An arginine on one strand of our target, the DUF1874 domain-containing protein from Listeria, puts a positive charge into a neighborhood rich in acidic and aromatic side chains. Our binder is a nanobody, and we will be changing its three binding loops, CDR1, CDR2 and CDR3. The structures and binding effects you will hear about are all computed estimates that only experiments could confirm.

Here is the target: MELAILNSLVCTTEGVYKVERIDVETARKLLKSYHGNWKSYVGHASTANFLSAILKTKIQHSRATFQQRQYQTALCFKLFERVPEKTYYTEFDLERVDYTFFLMKKID

And here is the starting nanobody: QVQLVESGGGLVQVGGSLRLSCVVSGSIKRLHPVGWYRQAPGKRREMVADILGSSNPFYAGSVKGRFTISRDNAKKTSYLQMNNVKPEDTGVYYCRLDSLRAYWGQGTQVTVSS

Predicted starting complex, target first:
């Protein structure tokens, strides 16, 4: 089943979820473990570009609608502030924005 | 360059209170996310509390109801208020800032005596 990449921590379907916070290194390893079998639901290009710089992988922006399936894992990117609108972000740029990652797995 | 410096550790009696501080310096804009961890002798470092985004802290079950995490963004400081301390709370307390990489302080010793 493909990994969903979201720009929020939001339940899209009724059920029971397991949610845990993970660091950037864990998020990168998770993405690699799916071998490209993932899909982006990040709706804004600037957010997708920022996330791509953090994850060191090209994350396309998409306005597709997401509905989480039973046992599906979502990698949730949570921003606590707006990102600057840039095409390219330096490490300095990335270190100055508050964000975190969650794993959200639907268990029923 | 980001640095974290813990302070406020020391000796405290069972049932007593202690307040730890973590001052963050460097080019970081805000203190999110920030957490406190502890390590007792011979044990793994464990999460004690953290605070994400605006206001909803999370606590390990062993400290819930006794410890309170807070922060002051203007001072770039996180606090851990430890109340009703127990011998099991003895250990080295570390603050962690989770950004592109994890940043850790050098730790502050807390010793609970009866």
């Amino acid at each position: 089943m493909e990994l969903a990449i979201l720009n929020s921590l939001v339940c899209t379907t009724e059920g029971v979820y397991k949610v845990e916070r993970i660091d950037v290194e864990t998020a990168r390893k998770l993405l690699k473990s799916y071998h490209g079998n993932w899909k982006s639901y990040v709706g804004h290009a600037s957010t997708a570009n920022f996330l791509s710089a953090i994850l060191k992988t090209k994350i396309q922006h998409s306005r597709a609608t997401f509905q989480q399936r039973q046992y599906q894992t979502a990698l949730c990117f949570k921003l606590f502030e707006r990102v600057p609108e840039k095409t390219y972000y330096t490490e300095f740029d990335l270190e100055r924005v508050d964000y975190t990652f969650f794993l959200m797995k639907k268990i029923d | 360059q980001v640095q974290l410096v813990e302070s406020g550790g020391g000796l405290v009696q069972v049932g007593g209170s202690l307040r730890l501080s973590c001052v963050v310096s460097g080019s970081i804009k805000r203190l999110h996310p920030v957490g406190w961890y502890r390590q007792a002798p011979g044990k793994r470092r464990e999460m004690v509390a953290d605070i994400l985004g605006s206001s909803n802290p999370f606590y390990a079950g062993s400290v819930k109801g006794r410890f309170t995490i807070s922060r002051d963004n203007a001072k770039k400081t996180s606090y851990l208020q430890m109340n009703n301390v127990k011998p099991e709370d003895t250990g080295v307390y570390y603050c962690r800032l989770d950004s592109l990489r994890a940043y850790w302080g050098q730790g502050t010793q807390v010793t609970v005596s009866s």

Numbering runs sequentially along each chain, with no antibody scheme, and every substitution is in the binder. The starting design cannot be placed reliably on the target, so we begin without known contacts, and early comparisons deserve caution.

The first variant has phenylalanine in place of both Pro33 in CDR1 and Ser99 in CDR3, and serine in place of Tyr103, also in CDR3. The modelled complex seems more loosely bound than the start. Aromatic rings need a surface to rest on, and no dependable arrangement emerges to give them one.

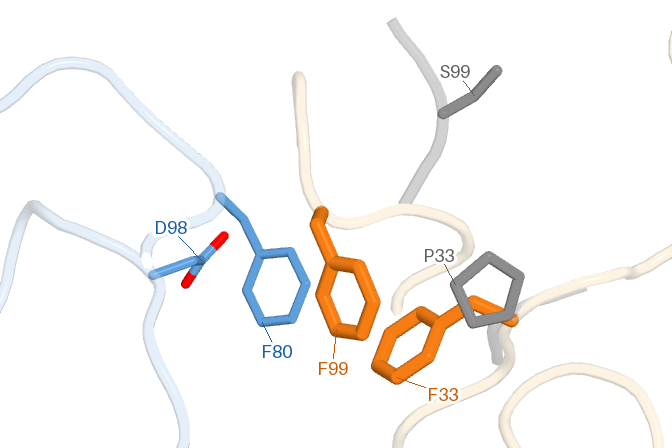
Phenylalanines at binder positions 33 and 99 (orange), the overlaid old side chains (gray), and target Phe80 and Asp98 (blue). Each close-up shows one of several predicted models, with close polar atoms joined by dashes; the description keeps to bonds found in a majority of the models.

Next we evaluate leucine in place of Gly53 in CDR2, with lysine in place of Arg96 and arginine in place of Asp98 in CDR3. The result is predicted to be a looser binder than the start. Added positive charge might seem to suit an acidic target, but the binder's position stays unresolved.

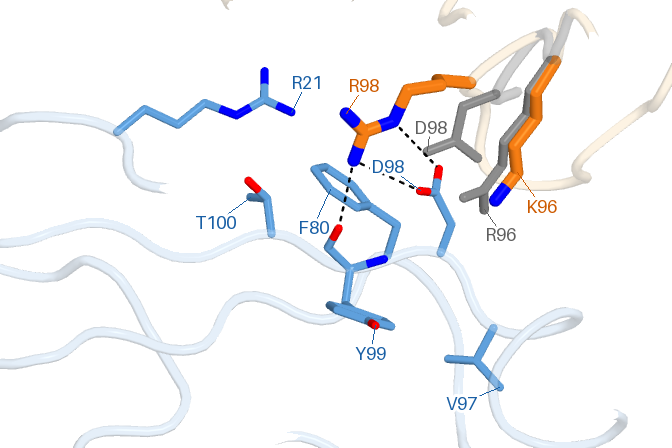
Binder Lys96 and Arg98, old binder overlaid, near target Arg21, Asp98 and Tyr99.

Now take asparagine in place of His32 in CDR1, again with leucine in place of Gly53. This variant is predicted to bind less avidly than the start. Leucine restricts a backbone that glycine leaves flexible, but without a settled structure we cannot blame either substitution.

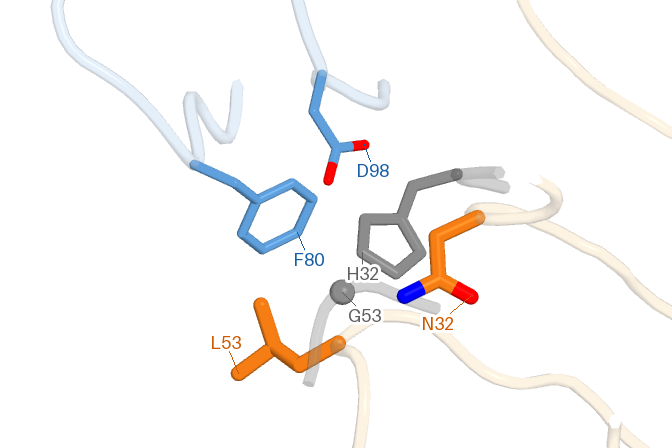
Binder Asn32 and Leu53 with target Phe80 and Asp98.

We come to arginine in place of both Lys29 in CDR1 and Ser99, plus isoleucine in place of Pro33. Predicted affinity falls below that of the start. Arginine offers more hydrogen-bond donors than either residue it replaces, yet no trustworthy partners appear.

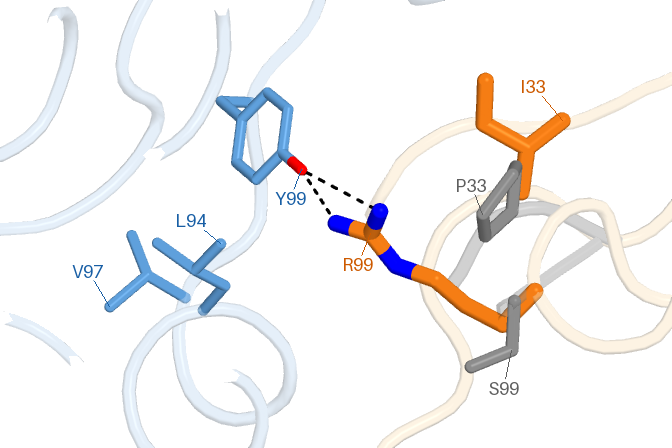
Binder Arg99 and Ile33, old binder overlaid, near target Leu94, Val97 and Tyr99.

Another variant puts tyrosine in place of Ser27 and glycine in place of Ile28 in CDR1, with alanine in place of Ser99. This hurts computed binding relative to the start. The placement is still uncertain, so contacts offer no explanation.

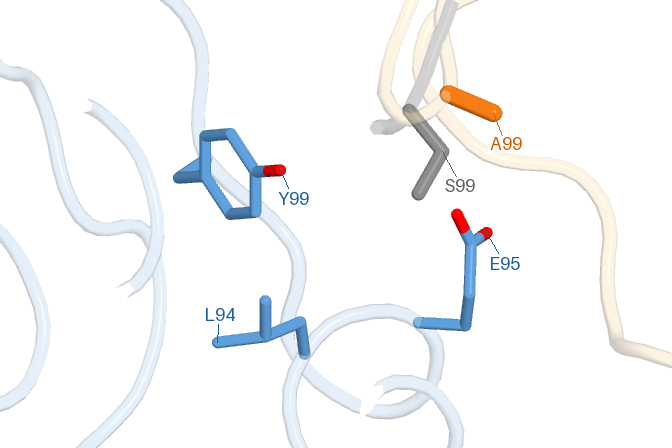
Binder Ala99 with target Leu94, Glu95 and Tyr99.

Let's talk about alanine in place of Ser27, proline in place of Lys29 and tryptophan in place of Arg96. The set is expected to weaken binding compared with the start. It removes two positive charges, though we have no reliable interface in which to judge that loss.

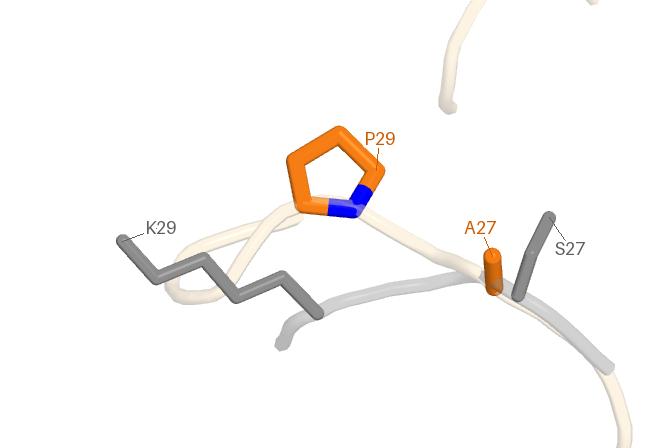
Binder Pro29 and Ala27, old binder overlaid, with no target residue close enough to draw.

With phenylalanine in place of both Ile28 and Tyr103, and valine in place of Leu100 in CDR3, the modelled complex seems less tightly held than the start. These substitutions mostly reshape hydrophobic side chains, and they leave the docking in doubt.

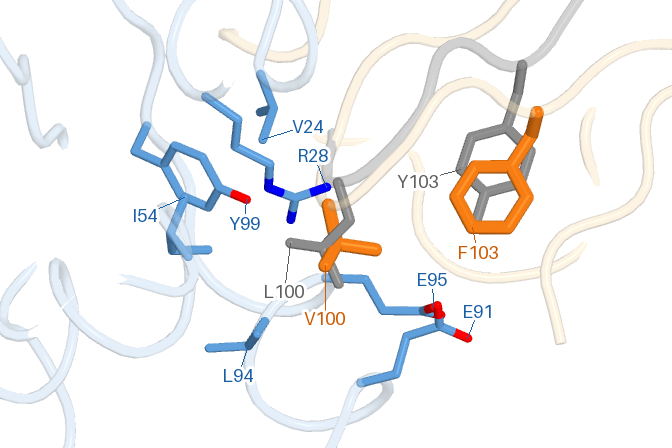
Binder Val100 and Phe103 with target Ile54, Glu91, Leu94 and Glu95.

Next under evaluation are tyrosine in place of Arg30 in CDR1 and, in CDR2, phenylalanine in place of Leu52 and glycine in place of Ser54. The prediction is a tighter binder than the start, and now we have a credible complex. Phe52 lies against target Arg21 and Phe102, both on strands, while Tyr30 and Gly54 make no lasting contact. A flat ring suits both an arginine and another ring, so Phe52 is a plausible contributor, although it was not tested alone. All three substitutions carry forward into the best design so far.

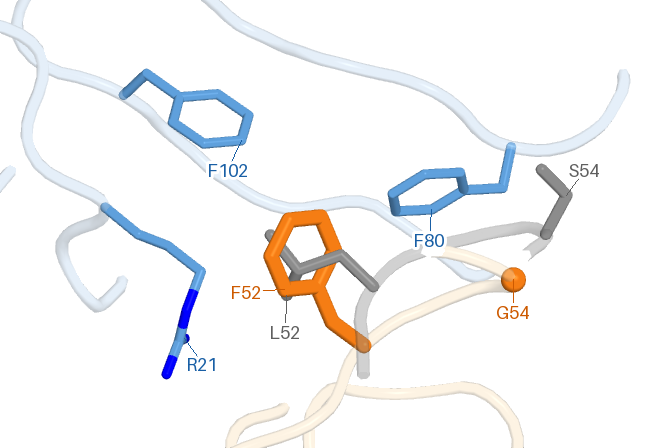
Binder Phe52 and Gly54 with target Arg21, Phe80 and Phe102.

Consider alanine in place of Ser27, tyrosine in place of Arg96 and arginine in place of Ser99. Ser27 rests on target Phe92, binder Arg96 forms a salt bridge with target Asp23, and Ser99 grazes target Val24, Glu95 and Tyr99. This variant is expected to bind far less avidly than the best design so far. It can no longer be placed reliably, perhaps because tyrosine cannot supply the salt bridge, or because arginine crowds the space around position 99.

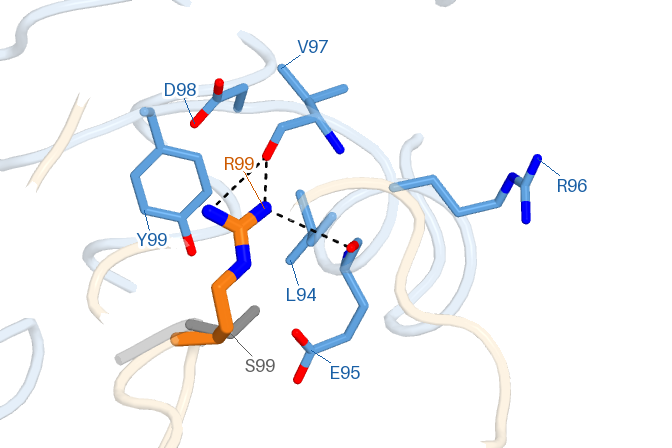
Binder Arg99 with target Leu94, Glu95 and Tyr99.

We turn to arginine in place of His32 and serine in place of Gly53. His32 hydrogen-bonds to the backbone of target Val97, bonds through its own backbone to target Asp98, and leans on target Tyr99. Gly53 has no steady partner. Predicted affinity improves over the best design so far. Arg32 keeps the Tyr99 contact and reaches the backbone of both target Leu94 and Val97. Ser53 meets target Phe80 and hydrogen-bonds to target Asp98, and Phe52 adds target Thr100. A long donor and a small hydroxyl apparently suit these oxygen-rich surroundings, and we keep both.

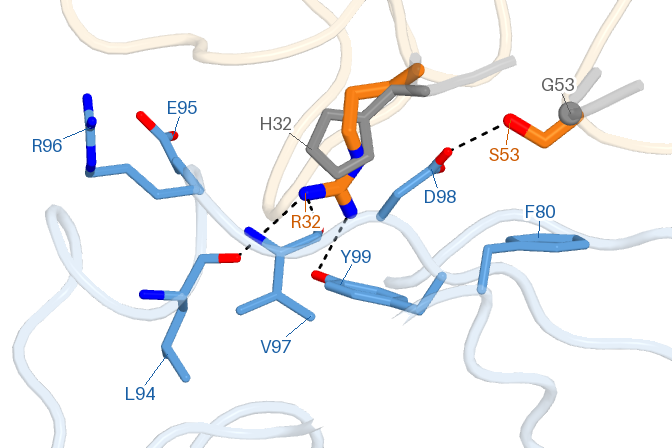
Binder Arg32 and Ser53 with target Phe80, Leu94, Val97, Asp98 and Tyr99.

The next variant has serine in place of Lys29, alanine in place of Leu100 and asparagine in place of Arg101 in CDR3. Lys29 lies along target Arg96. Leu100 nestles among the target's helical Ile54, Glu91, Leu94 and Glu95, and Arg101 forms salt bridges with those two glutamates. These substitutions badly hurt computed binding compared with the best design so far. The defined interface disappears. All three side chains get shorter, so lost packing, lost charge or both could be responsible.

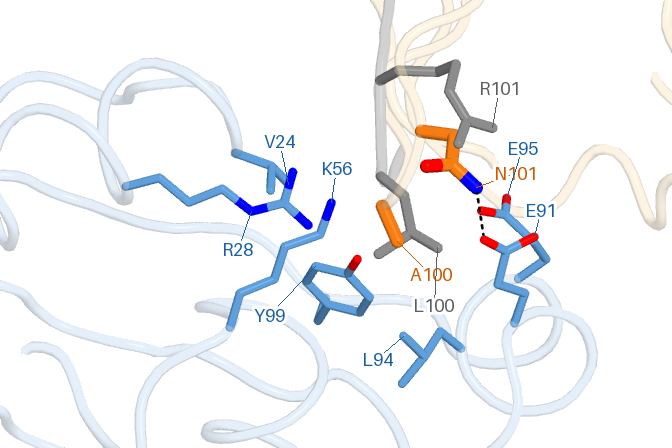
Binder Ala100 and Asn101 with target Glu91, Leu94 and Glu95.

Let's look at serine in place of Lys29 and alanine in place of Leu100 again, giving up the same contacts, but now with tyrosine in place of Phe58, a CDR2 residue with no steady partner. Binding is expected to be much weaker than for the best design so far, and again no clear complex forms. Arg101 is intact here, so suspicion falls on the shared pair. Alanine is probably too small to fill the leucine's hydrophobic niche, though we cannot separate that from the loss of Lys29.

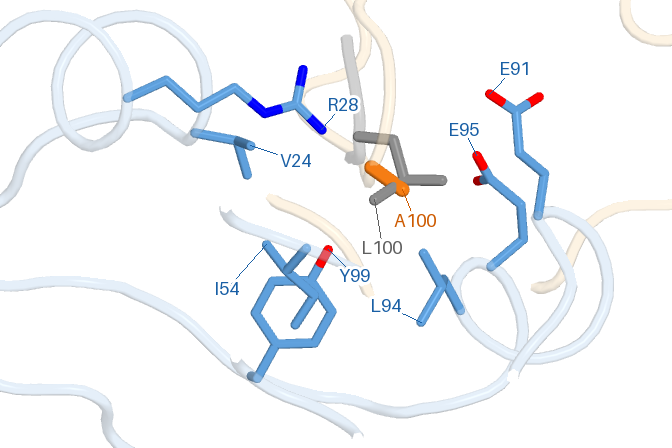
Binder Ala100 with target Ile54, Glu91, Leu94 and Glu95.

Now we have glycine in place of Pro33, tyrosine in place of Phe58 and asparagine in place of Arg101. Pro33 touches target Arg21, Phe58 has no regular contact, and Arg101 holds its two salt bridges. The modelled complex seems far more tightly bound than the best design so far. Tyr58 now lies against target Arg21, while Gly33 and Asn101 have no steady partners. Tyr30 settles onto target Arg96 and Val97, and Arg32 onto target Asp98. Meanwhile Phe52 leaves target Phe102, binder Asp98 loses a salt bridge to target Arg21, and Tyr103 loses a hydrogen bond to target Glu95.

Perhaps glycine lets CDR1 seat better, and exposed salt bridges, which compete with water, are worth less than they look. All three substitutions carry forward. Two of them also appeared alongside Ser29 and Ala100, which strengthens the case against that pair.

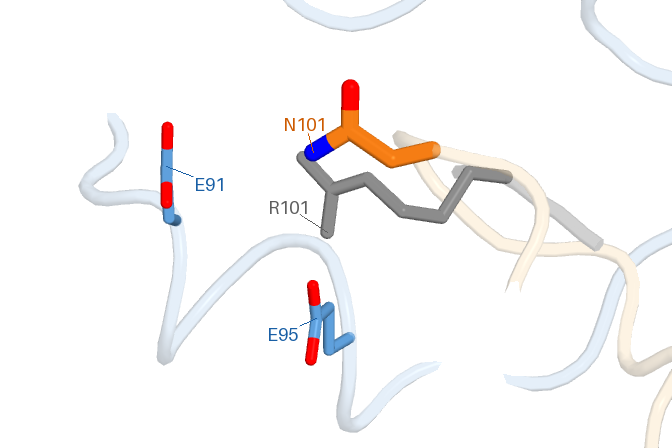
Binder Asn101 with target Glu91 and Glu95.

Next we assess aspartate in place of Ser27, asparagine in place of Phe52 and phenylalanine in place of Leu100. Ser27 only brushes target Phe92 and Glu95, and Phe52 covers target Arg21, Asp23 and Thr100. Leu100 fills its niche and makes a backbone hydrogen bond to target Arg28. The prediction is a much looser binder than the best design so far.

Yet new polar contacts appear. Asp27 pairs with target Arg96, Asn52 hydrogen-bonds to target Thr100, Arg32 pairs with target Glu95, and Asn101 bonds to target Glu91. But Arg32 loses its hydrogen bonds to target Tyr99, position 52 loses target Asp23, and Phe100 trades target Glu95 for Lys56. The new bonds may not repay the lost ring at 52 and the altered fit at 100.

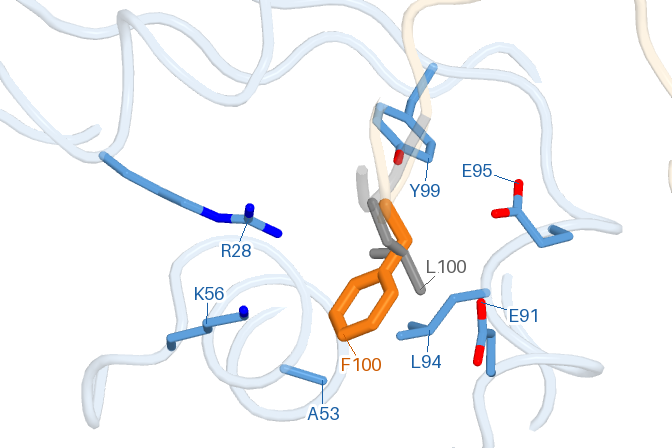
Binder Phe100 with target Arg28, Lys56, Glu91 and Leu94.

Take valine in place of Ser53, glycine in place of Ser55 in CDR2, and once more phenylalanine in place of Leu100 in its niche. Ser53 touches target Phe80 and hydrogen-bonds to target Asp98 and, through its backbone, Thr100. Ser55 rests on target Phe102. This variant is predicted to bind far less avidly than the best design so far. No dependable complex remains. Since one survived with Phe100 a moment ago, the CDR2 substitutions probably contribute, and valine has no hydroxyl to offer the aspartate.

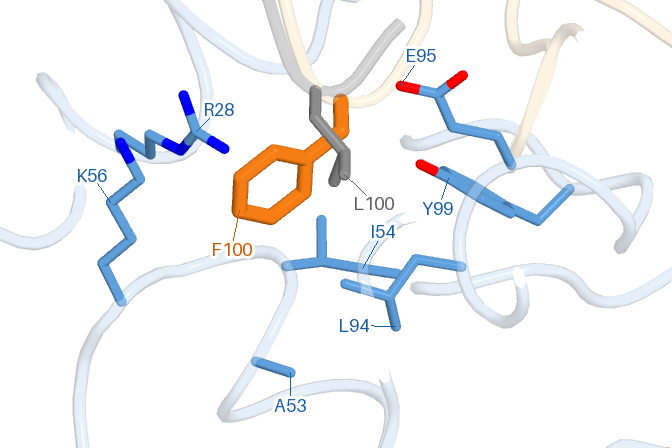
Binder Phe100, overlaid on the earlier complex, near target Arg28, Ile54 and Leu94.

We move to leucine in place of Tyr30, phenylalanine in place of Tyr58 and serine in place of Arg96. Tyr30 hydrogen-bonds to target Glu81 and spreads over target Arg96, Val97 and Asp98. Tyr58 flanks target Arg21, and binder Arg96 forms salt bridges with target Asp23 and Glu25. Predicted affinity drops sharply from the best design so far, and the placement becomes unreliable. Two hydroxyls and a charge go at once, plausibly depriving those acidic residues of their partners.

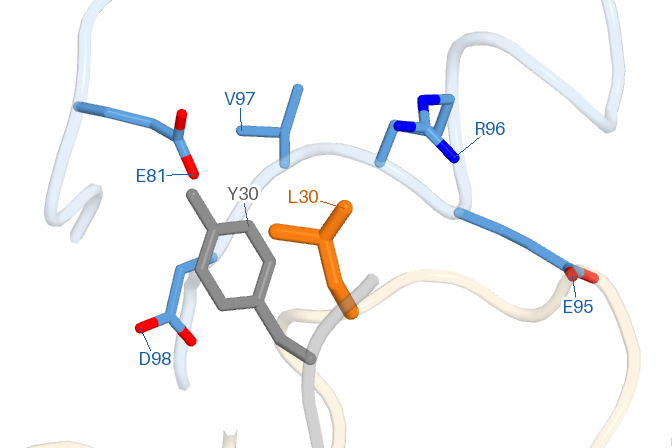
Binder Leu30, overlaid on the earlier complex, near target Glu81, Arg96, Val97 and Asp98.

Here we try valine in place of Ser27, asparagine in place of Arg32 and serine in place of Tyr103. Ser27 and Tyr103 only skim the target near its Glu95, whereas Arg32 lies along target Asp98 and Tyr99, hydrogen-bonding to the tyrosine's backbone and side chain. Computed binding suffers greatly relative to the best design so far. We lose any clear docking, perhaps because asparagine is too short to reach the arginine's partners.

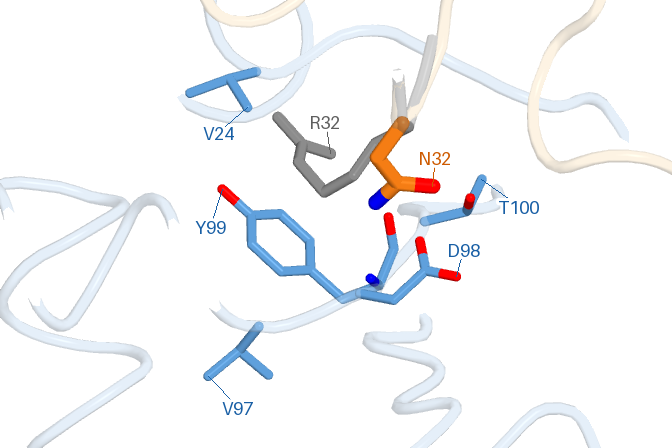
Binder Asn32, overlaid on the earlier complex, near target Val97, Asp98 and Tyr99.

Let's talk about arginine in place of Phe52, lysine in place of Ser53 and leucine in place of Tyr103. These replace the ring on target Arg21, the hydroxyl bonded to target Asp98 and a glancing contact with target Glu95. Binding is expected to be far weaker than for the best design so far. The complex is unresolved, but Arg52 could repel target Arg21, and lysine may be too long for the serine's place.

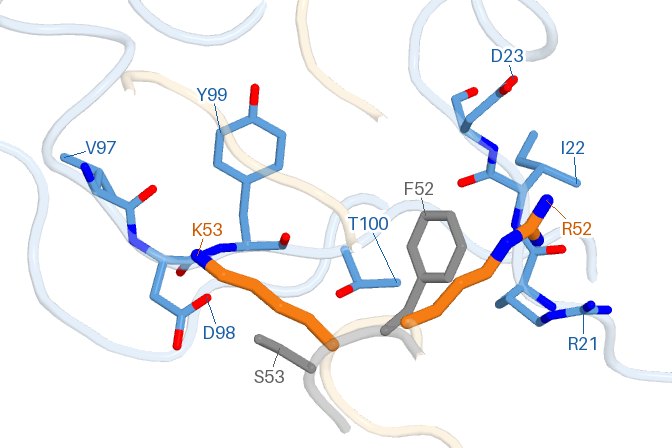
Binder Arg52 and Lys53, overlaid on the earlier complex, near target Arg21, Asp23 and Asp98.

Consider histidine in place of Tyr30, tryptophan in place of Arg32 and threonine in place of Tyr103. Tyr30 and Arg32 bond to target Glu81 and Tyr99 respectively, and Tyr103 just reaches target Glu95. The modelled complex seems much more loosely bound than the best design so far, with no settled arrangement. Histidine has less reach than tyrosine and tryptophan lacks arginine's flexibility, so both sets of hydrogen bonds may be lost.

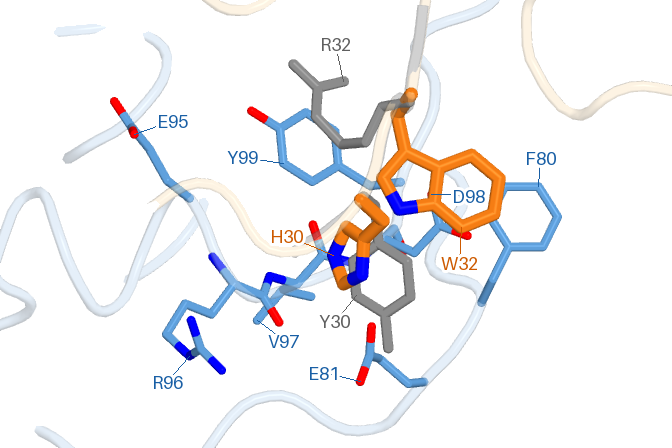
Binder Trp32 and His30, overlaid on the earlier complex, near target Glu81, Asp98 and Tyr99.

The best design overall therefore carries Tyr30, Arg32, Gly33, Phe52, Ser53, Gly54, Tyr58 and Asn101. It has a confidently modelled interface and is predicted to bind far better than the start.

Here is its sequence: QVQLVESGGGLVQVGGSLRLSCVVSGSIKYLRGVGWYRQAPGKRREMVADIFSGSNPYYAGSVKGRFTISRDNAKKTSYLQMNNVKPEDTGVYYCRLDSLNAYWGQGTQVTVSS

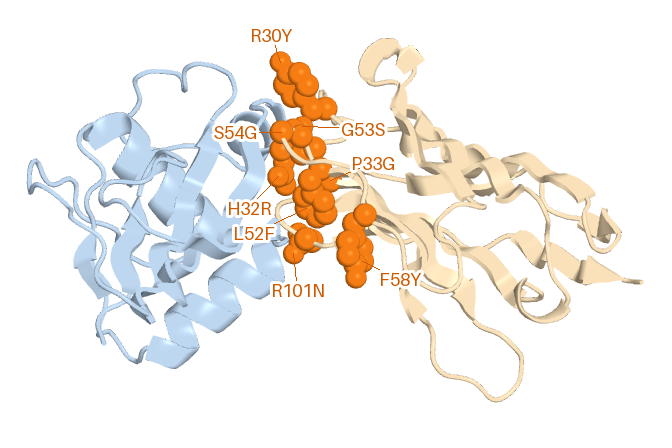
The whole final complex, target pale blue and binder pale orange, with side chains that differ from the start as orange spheres.

So what does this target want? Remembering that substitutions always came in groups, the predictions favor surrounding target Arg21 with aromatic rings at binder positions 52 and 58 and a salt bridge from binder Asp50. Along the target's loops and the adjoining strand, they favor tyrosine at 30 for Glu81, a long, flexible donor such as arginine at 32 for Tyr99, and a small hydroxyl at 53 for Asp98. In CDR3, they favor arginine at 96 facing target Asp23 and Glu25, and leucine at 100 against target Ile54 and Leu94.

They disfavor shortening Lys29 and Leu100 together, putting bulk at 53, and giving up the ring at 52. Nor does charge alone decide matters, since the best design leaves binder Lys29 near target Arg96 and binder Asp98 near target Asp23, and does without salt bridges at 101. Above all, the predictions favor side chains that fit closely and reach their hydrogen-bond partners, so avoid trading that fit for extra salt bridges.